Substitutions in an antibody Fv directed at a Bacillales receiver domain protein

The target is the cyclic-phosphate processing Receiver domain-containing protein from Bacillales.

Target sequence: MEQRNIFLDDVRPSPDDHILVTTAEDCMLLLKENLPVYHLSLDHDLGSKHTNGFEVVLFLLKNKTFPKRITIHSANAPAGKKMYNHLIDAKRAGVLPAHVKVFHRPLPIRFP

Starting Fv, with heavy (HC) and light (LC) chains each numbered sequentially: VH: QVQLVQSGAEVKKPGASVKVSCKAFGYTTNLVLMHWVRQAPGQGLEWVGWIFPLSGTTNYAQKFQGRVTMTRDTSISTAYMELSRLRSDDTAVYYCARPPGFRNIISIWGQGTMVTVSS VL: DIQMTQSPSSVSASVGDRVTIACRASESIGSYLNWYQQRPGKAPQLLIYAASKLQSGVPSRFSGSGSGTDFTLTINSLQPEDFATYYCQQKYRPPLTFGGGTKLEIK

A model of the two together, with the target as the first chain:
Amino acid sequence: MEQRNIFLDDVRPSPDDHILVTTAEDCMLLLKENLPVYHLSLDHDLGSKHTNGFEVVLFLLKNKTFPKRITIHSANAPAGKKMYNHLIDAKRAGVLPAHVKVFHRPLPIRFP
Amino acid sequence: QVQLVQSGAEVKKPGASVKVSCKAFGYTTNLVLMHWVRQAPGQGLEWVGWIFPLSGTTNYAQKFQGRVTMTRDTSISTAYMELSRLRSDDTAVYYCARPPGFRNIISIWGQGTMVTVSS
Amino acid sequence: DIQMTQSPSSVSASVGDRVTIACRASESIGSYLNWYQQRPGKAPQLLIYAASKLQSGVPSRFSGSGSGTDFTLTINSLQPEDFATYYCQQKYRPPLTFGGGTKLEIK
Repeated sequence: MEQRNIFLDDVRPSPDDHILVTTAEDCMLLLKENLPVYHLSLDHDLGSKHTNGFEVVLFLLKNKTFPKRITIHSANAPAGKKMYNHLIDAKRAGVLPAHVKVFHRPLPIRFP
Repeated sequence: QVQLVQSGAEVKKPGASVKVSCKAFGYTTNLVLMHWVRQAPGQGLEWVGWIFPLSGTTNYAQKFQGRVTMTRDTSISTAYMELSRLRSDDTAVYYCARPPGFRNIISIWGQGTMVTVSS
Repeated sequence: DIQMTQSPSSVSASVGDRVTIACRASESIGSYLNWYQQRPGKAPQLLIYAASKLQSGVPSRFSGSGSGTDFTLTINSLQPEDFATYYCQQKYRPPLTFGGGTKLEIK
């Protein structure tokens, strides 16, 4: 199975094994492609109040599009925690599958 | 294996525009950034910008903002870079470059397109 | 913009020599640095990514090191095909700037 890794950030660099997208809209377009995603790493602040990374969290849950791993890498601690908690709450409610791993980790993801 | 083939050399007068094409062959995707880099004769490499082919989202170096337009036609796997209001210091080889799949490693380069701006 | 400074601008060396090329960034870029080789009349070819990782097909005599602001490309036991121009490039944030290049010439 081909691994796809997506890194959403308008400022910070992506790891070499991640596709870089810089807007929430581009991230959601990429997720609509019919290809499996292993790791999705999300920032919150993307230079627009109406297209932040939280919109991607809502998109995942609405469309039942679940990467195997989701990292919230936002340096904006309150906003990042909100995204993380929303996913954790969804997991406890059975909306997000139990096998999906969710992390709240400051970035960047480093090269091996 | 992905290969990038660029359009042929161009000779332009100052004030004109040029549009360089970059067609992808082999196993390719619209899901990774396409970069444009130029090199004046005898000089170093200079990053011009990138385009995300899926959406058309672009990022240009400030030096080119207002003069460069990057576009694509996904139906023929082709990216374009147009540079307007040409001047003699725009004389350069223009390269397209991209990763070889779902990685962010800029290892696939086109052969380059020479653009000469002279009176 | 992040400025990338390469040194030296040129170096003369003989086959079998060890050559070191330096690249300094104007601010910390972590390990987001590429090295390219360019032969006359050819497109650049990626040698090293992530400061120290060899691209597929690149001989082991090439190595990269450094992080933060100071980076080094080392060529052990120069071969005739290694006489080319070398560029570093930062991949930390746009614009993805290159160093000025280092021309490696046969002595």

None of these binders has been made or assayed; all structures and outcomes are computed.

(1) Per the model, HC Trp50Tyr probably does not alter affinity for the target. In CDR-H2, the tryptophan packs against target Thr22, whereas the smaller tyrosine only grazes it. Close packing on this threonine may be dispensable, and the starting design remains the running best.

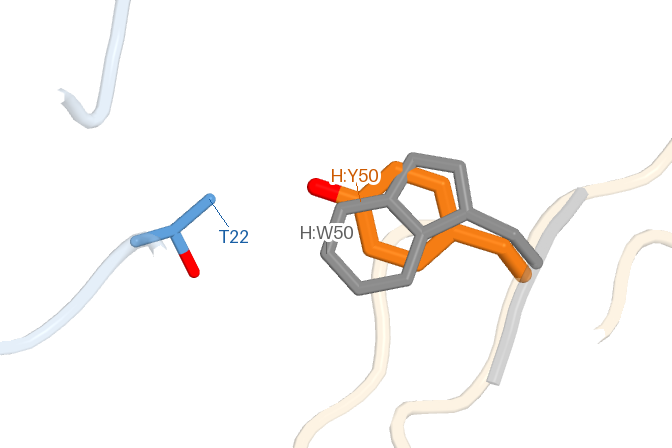
HC Trp50Tyr near target Thr22, with the old side chain gray, the new one orange and the target residue blue. Dashes in these pictures mark polar contacts in a single prediction; the text counts only contacts that most of the models share.

(2) The HC Arg103Ser variant's predicted affinity is higher than that of the running best. The CDR-H3 arginine merely brushes target Asp16, and serine makes similarly faint contact with target Asp16, His18 and Ile19. Neighboring HC Phe102, however, gains packing against target Leu35, so removing a long, little-used side chain may help the loop settle. The substitution is carried forward.

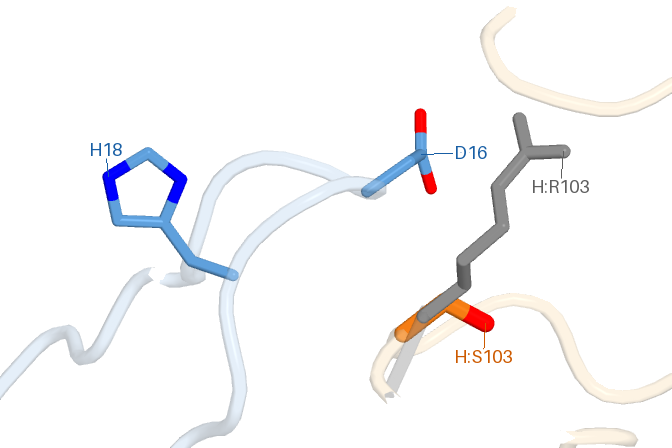
HC Arg103Ser with target Asp16 and His18.

(3) Carrying HC Leu33Gln, the modelled complex appears about as stable as the running best. A glancing contact from CDR-H1 to target Leu20 becomes a hydrogen bond to that residue's backbone. Meanwhile, HC Trp50 shifts its packing from target Leu20 to Thr22, and HC Phe102 stops packing against target Leu35. Gains and losses may cancel, and leucine is retained.

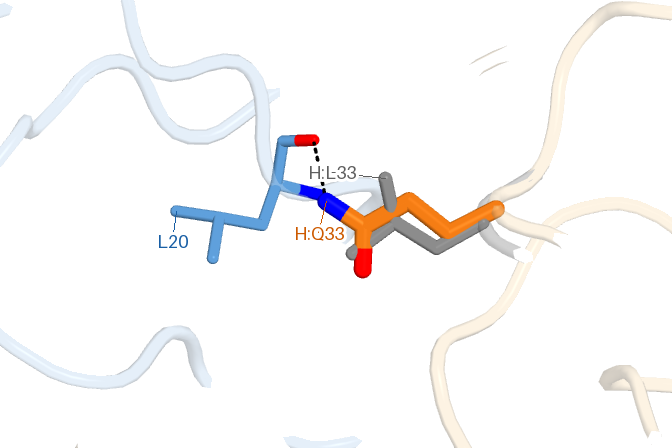
HC Leu33Gln with target Leu20.

(4) HC Trp50Val is predicted to be an affinity-reducing change. The tryptophan rests against target Leu20 in the running best, while valine makes no lasting contact with the target. Since tyrosine is tolerated, this position probably needs the reach of a large side chain such as an aromatic ring.

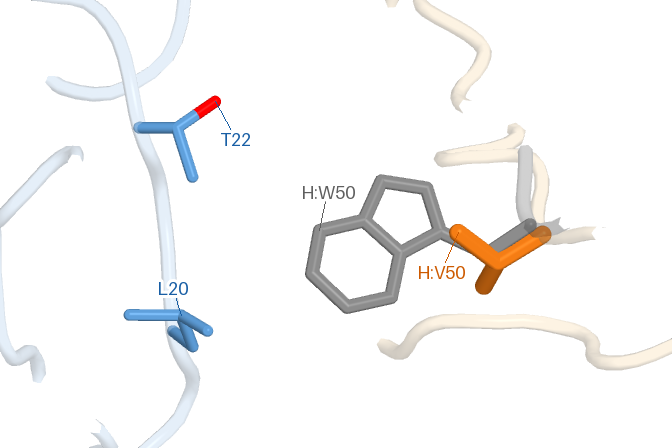
HC Trp50Val with target Leu20 and Thr22.

(5) According to the model, HC Ser103Val probably leaves affinity unchanged. Serine lightly touches target Asp16, His18 and Ile19, and valine adds only an equally marginal contact with target Asp17. The extra nonpolar surface apparently finds little to bury against, and serine stays.

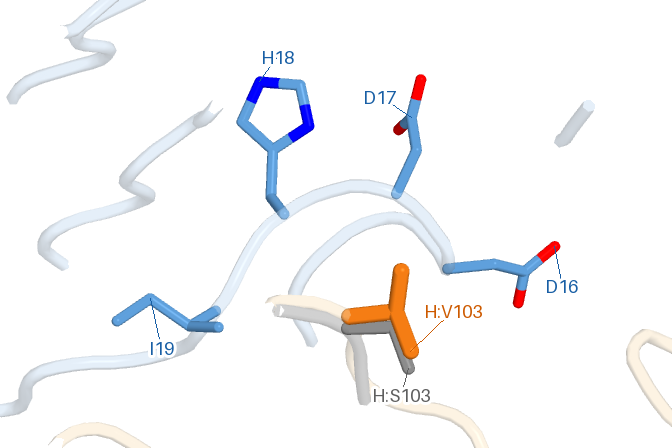
HC Ser103Val with target Asp16, Asp17, His18 and Ile19.

(6) Compared with the running best, the HC Pro100Ala variant has a higher computed affinity. Neither residue holds a steady contact with the target, so the contacts do not explain the gain. Proline restricts the backbone, and its removal might let CDR-H3 adopt a more suitable shape. The substitution joins HC Arg103Ser in the running best.

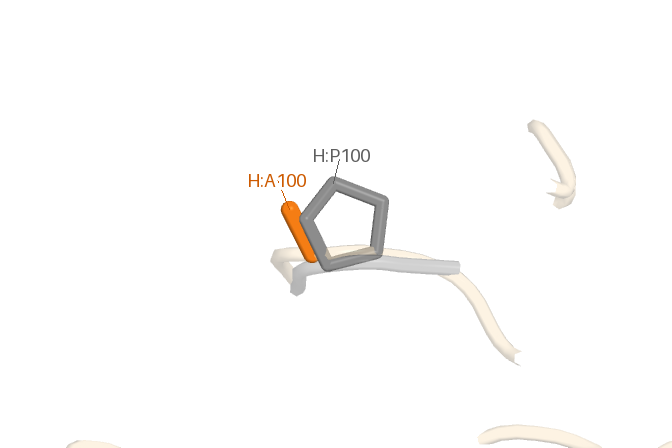
HC Pro100Ala, with no target residue near enough to be drawn.

(7) With HC Thr57His, the predicted complex appears less stable than the running best. Both residues hydrogen-bond to target Asp26, and HC Val32 even gains packing against target Ile19, so the contacts offer no clear cause. The bulkier imidazole may fit less comfortably than a small hydroxyl-bearing side chain beside this carboxylate.

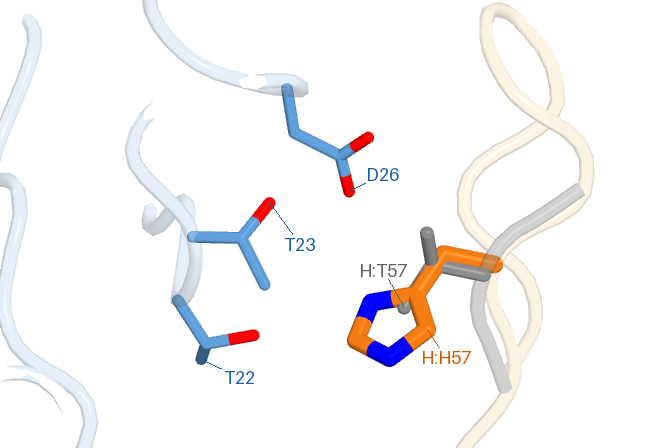
HC Thr57His with target Thr22, Thr23 and Asp26.

(8) For the modelled complex, HC Phe52Tyr is an affinity-neutral change. Either ring packs against target Val21 and Asp26, and the added hydroxyl forms no new hydrogen bond to the target. The shared aromatic surface seems to do the work, and phenylalanine is kept.

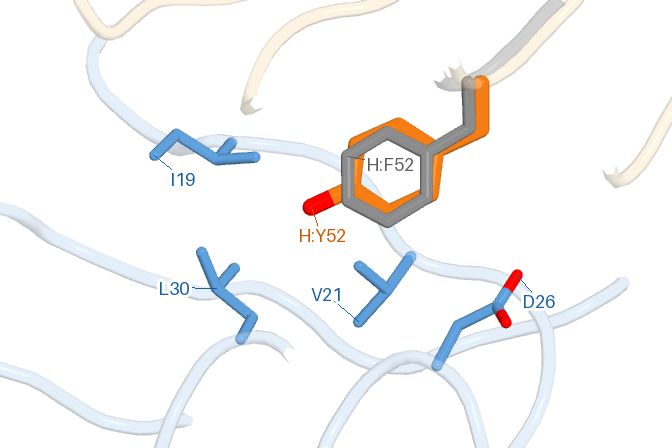
HC Phe52Tyr with target Ile19, Val21, Asp26 and Leu30.

(9) Per the model, HC Phe102Tyr probably has little effect on affinity. Phenylalanine lies against target Glu2, Arg4 and Ile19, while tyrosine keeps target Ile19 and exchanges the others for target Leu35. Holding a ring against the isoleucine may matter more than which surrounding residues it meets. The running best is unchanged.

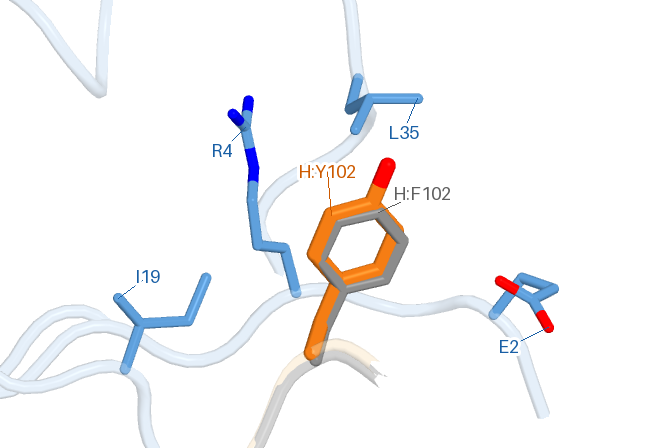
HC Phe102Tyr with target Glu2, Arg4, Ile19 and Leu35.

(10) The LC Tyr32Asp variant's predicted affinity is far lower than that of the running best. The CDR-L1 tyrosine packs against target Pro13, a commonly favorable pairing of rings. Aspartate gives up that contact and places a negative charge near target Asp16. Lost packing and repulsion probably both contribute, and new packing between HC Leu31 and target Leu35 does not compensate.

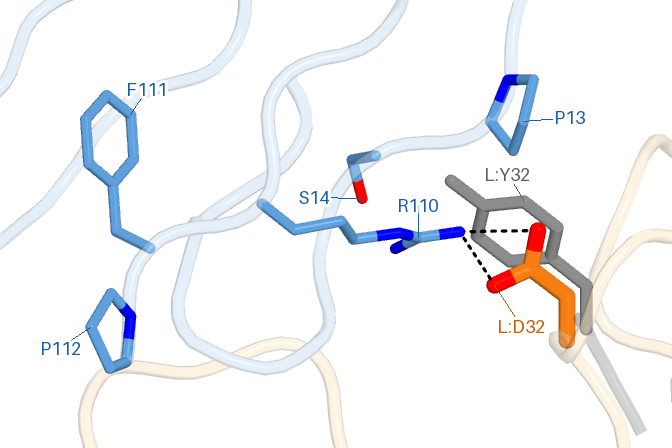
LC Tyr32Asp with target Pro13, Ser14, Arg110, Phe111 and Pro112.

(11) Carrying HC Ser103Val, now alongside HC Ala100, the computed complex appears less stable than the running best. Serine skims target Asp16 through Ile19, whereas valine now packs against target Asp17. The same substitution is neutral in variant 5, which has HC Pro100, so the altered loop may press the nonpolar side chain against an acidic residue that prefers water. A substitution's effect can thus depend on its neighbors.

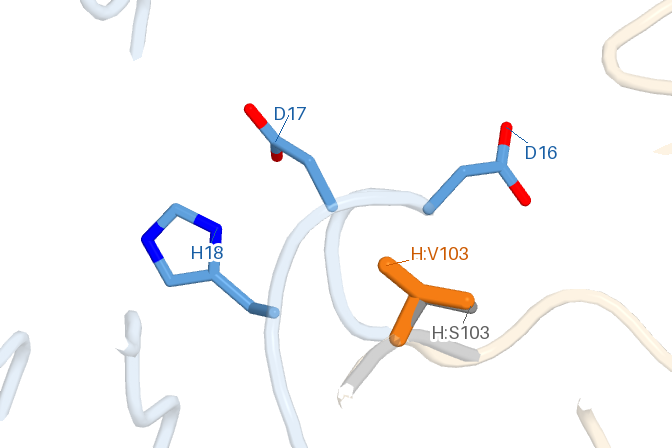
HC Ser103Val with target Asp16, Asp17 and His18.

(12) HC Phe102Lys is predicted to be a strongly affinity-reducing change. Phenylalanine packs against target Glu2, Arg4 and Ile19, but the lysine variant cannot be placed reliably, leaving its contacts unknown. Loss of the ring and a positive charge near target Arg4 are plausible but unconfirmed causes.

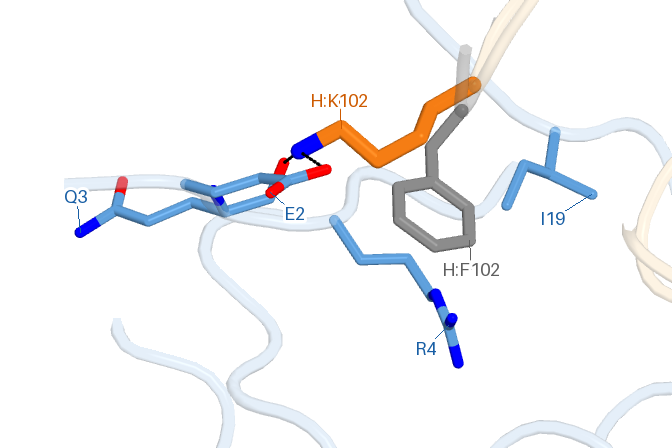
HC Phe102Lys with target Glu2, Gln3, Arg4 and Ile19.

(13) According to the model, HC Leu31Gln probably boosts affinity for the target. In CDR-H1, glutamine preserves the leucine's packing against target Leu30 and Glu33 and adds a hydrogen bond to target Arg4. HC Phe52 also gains packing against target Leu30. An aliphatic stem with a polar tip seems well suited to this partly nonpolar, partly charged patch. The substitution is carried forward.

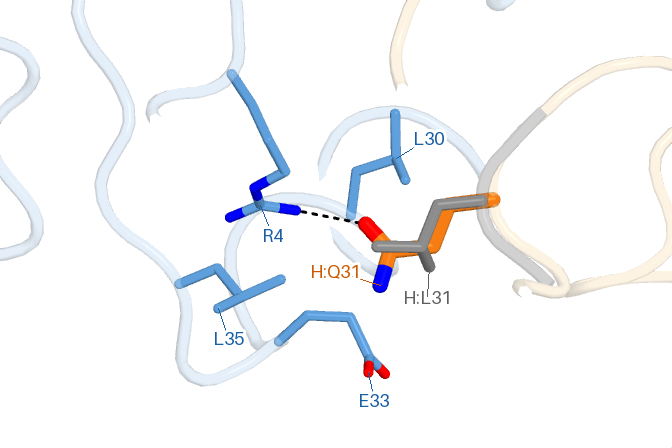
HC Leu31Gln with target Arg4, Leu30, Glu33 and Leu35.

(14) The HC Gln31Tyr variant's computed affinity seemingly matches that of the running best. Tyrosine keeps the packing against target Leu30 and Glu33, extends it to Leu35, and hydrogen-bonds to target Glu33 instead of Arg4. Elsewhere, HC Phe102 gains a backbone hydrogen bond with target Glu2, while HC Phe52 loses its packing against target Leu30. The exchanges appear to balance, and glutamine is retained.

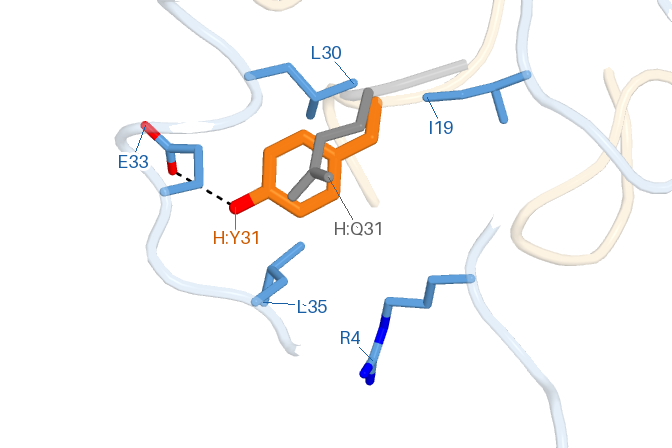
HC Gln31Tyr with target Arg4, Ile19, Leu30, Glu33 and Leu35.

(15) With LC Ala50Thr, the modelled complex appears about as stable as the running best. The CDR-L2 alanine scarcely reaches target Asp16, whereas threonine packs against it and hydrogen-bonds to it. LC Lys53 gains a salt bridge to the same aspartate, but HC Asn104 no longer packs against it. Further partners may add little to a carboxylate that is already well engaged, and alanine stays.

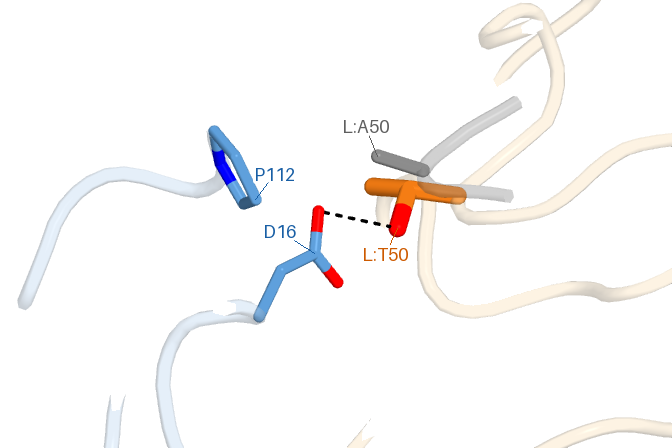
LC Ala50Thr with target Asp16 and Pro112.

(16) In the predicted complex, HC Leu54Trp is an affinity-reducing change. The CDR-H2 leucine sits against Leu29 and Leu30 on a target helix. Tryptophan packs against target Glu33 instead, and HC Gln31 loses its own packing there. The indole is probably too large for the leucine's place and trades a hydrophobic match for a charged neighbor.

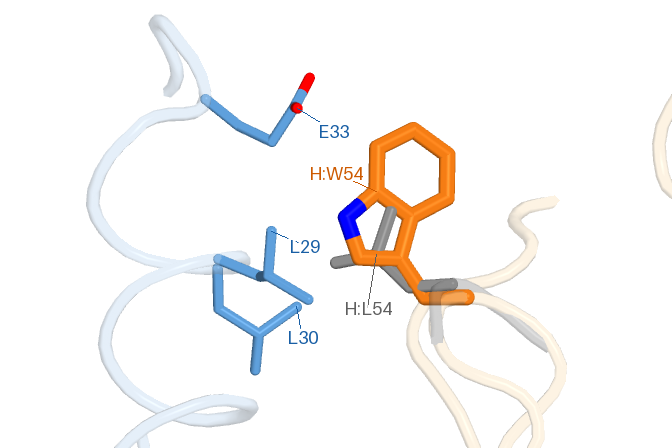
HC Leu54Trp with target Leu29, Leu30 and Glu33.

(17) Per the model, LC Tyr49Ala probably does not alter affinity. This framework tyrosine packs against target Asp16, which alanine hardly reaches. The ring appears to contribute little, perhaps because other binder residues already hold the aspartate. The substitution is not carried forward.

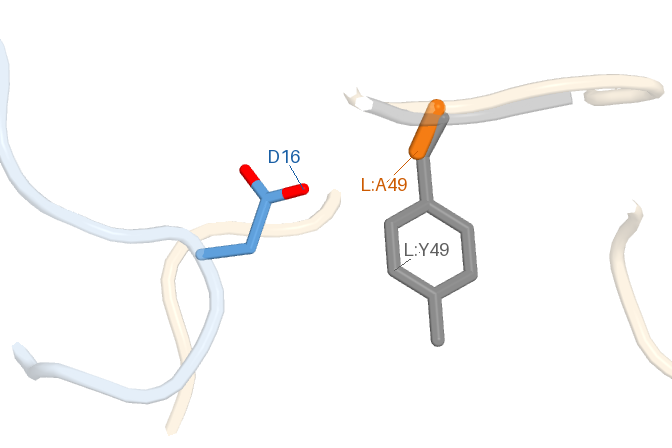
LC Tyr49Ala with target Asp16.

The best design overall is HC Leu31Gln/Pro100Ala/Arg103Ser with the LC unchanged. It is predicted to bind far better than the starting design, and its interface is modelled with confidence.

Final sequence: VH: QVQLVQSGAEVKKPGASVKVSCKAFGYTTNQVLMHWVRQAPGQGLEWVGWIFPLSGTTNYAQKFQGRVTMTRDTSISTAYMELSRLRSDDTAVYYCARPAGFSNIISIWGQGTMVTVSS VL: DIQMTQSPSSVSASVGDRVTIACRASESIGSYLNWYQQRPGKAPQLLIYAASKLQSGVPSRFSGSGSGTDFTLTINSLQPEDFATYYCQQKYRPPLTFGGGTKLEIK

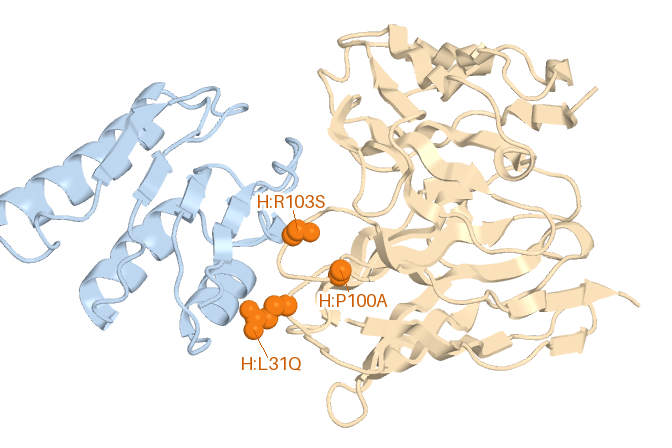
The whole final complex, with the target pale blue, the binder pale orange and the side chains of HC Leu31Gln/Pro100Ala/Arg103Ser as orange spheres.

Along the target helix, the predictions favor a moderately sized aliphatic residue, HC Leu54, against target Leu29 and Leu30, and phenylalanine or tyrosine at HC 52 against target Val21 and Asp26. HC Ser55 and Thr57 hydrogen-bond to that aspartate, although the serine is never varied. Nearby, HC 50 does best with an aromatic side chain that reaches target Leu20 or Thr22, and HC 31 with one that both packs and hydrogen-bonds, such as glutamine or tyrosine.

In CDR-H3, the predictions favor an aromatic ring at HC 102 against target Ile19, with alanine at HC 100 and serine at HC 103. In CDR-L1, they favor keeping LC Tyr32 against target Pro13, which LC Tyr92 also contacts. Target Asp16 is held by a salt bridge from LC Lys91, backbone hydrogen bonding from HC Asn104 and packing from HC Ile105, though no variant tests these partners.

The predictions weigh most heavily against replacing the rings at LC 32 and HC 102 with charges matching those of nearby target residues. They also disfavor tryptophan at HC 54, histidine at HC 57, valine at HC 50 and, once HC Ala100 is present, valine at HC 103. Extra hydrogen bonds from HC 33 or LC 50, each accompanied by lost packing elsewhere, bring no predicted benefit.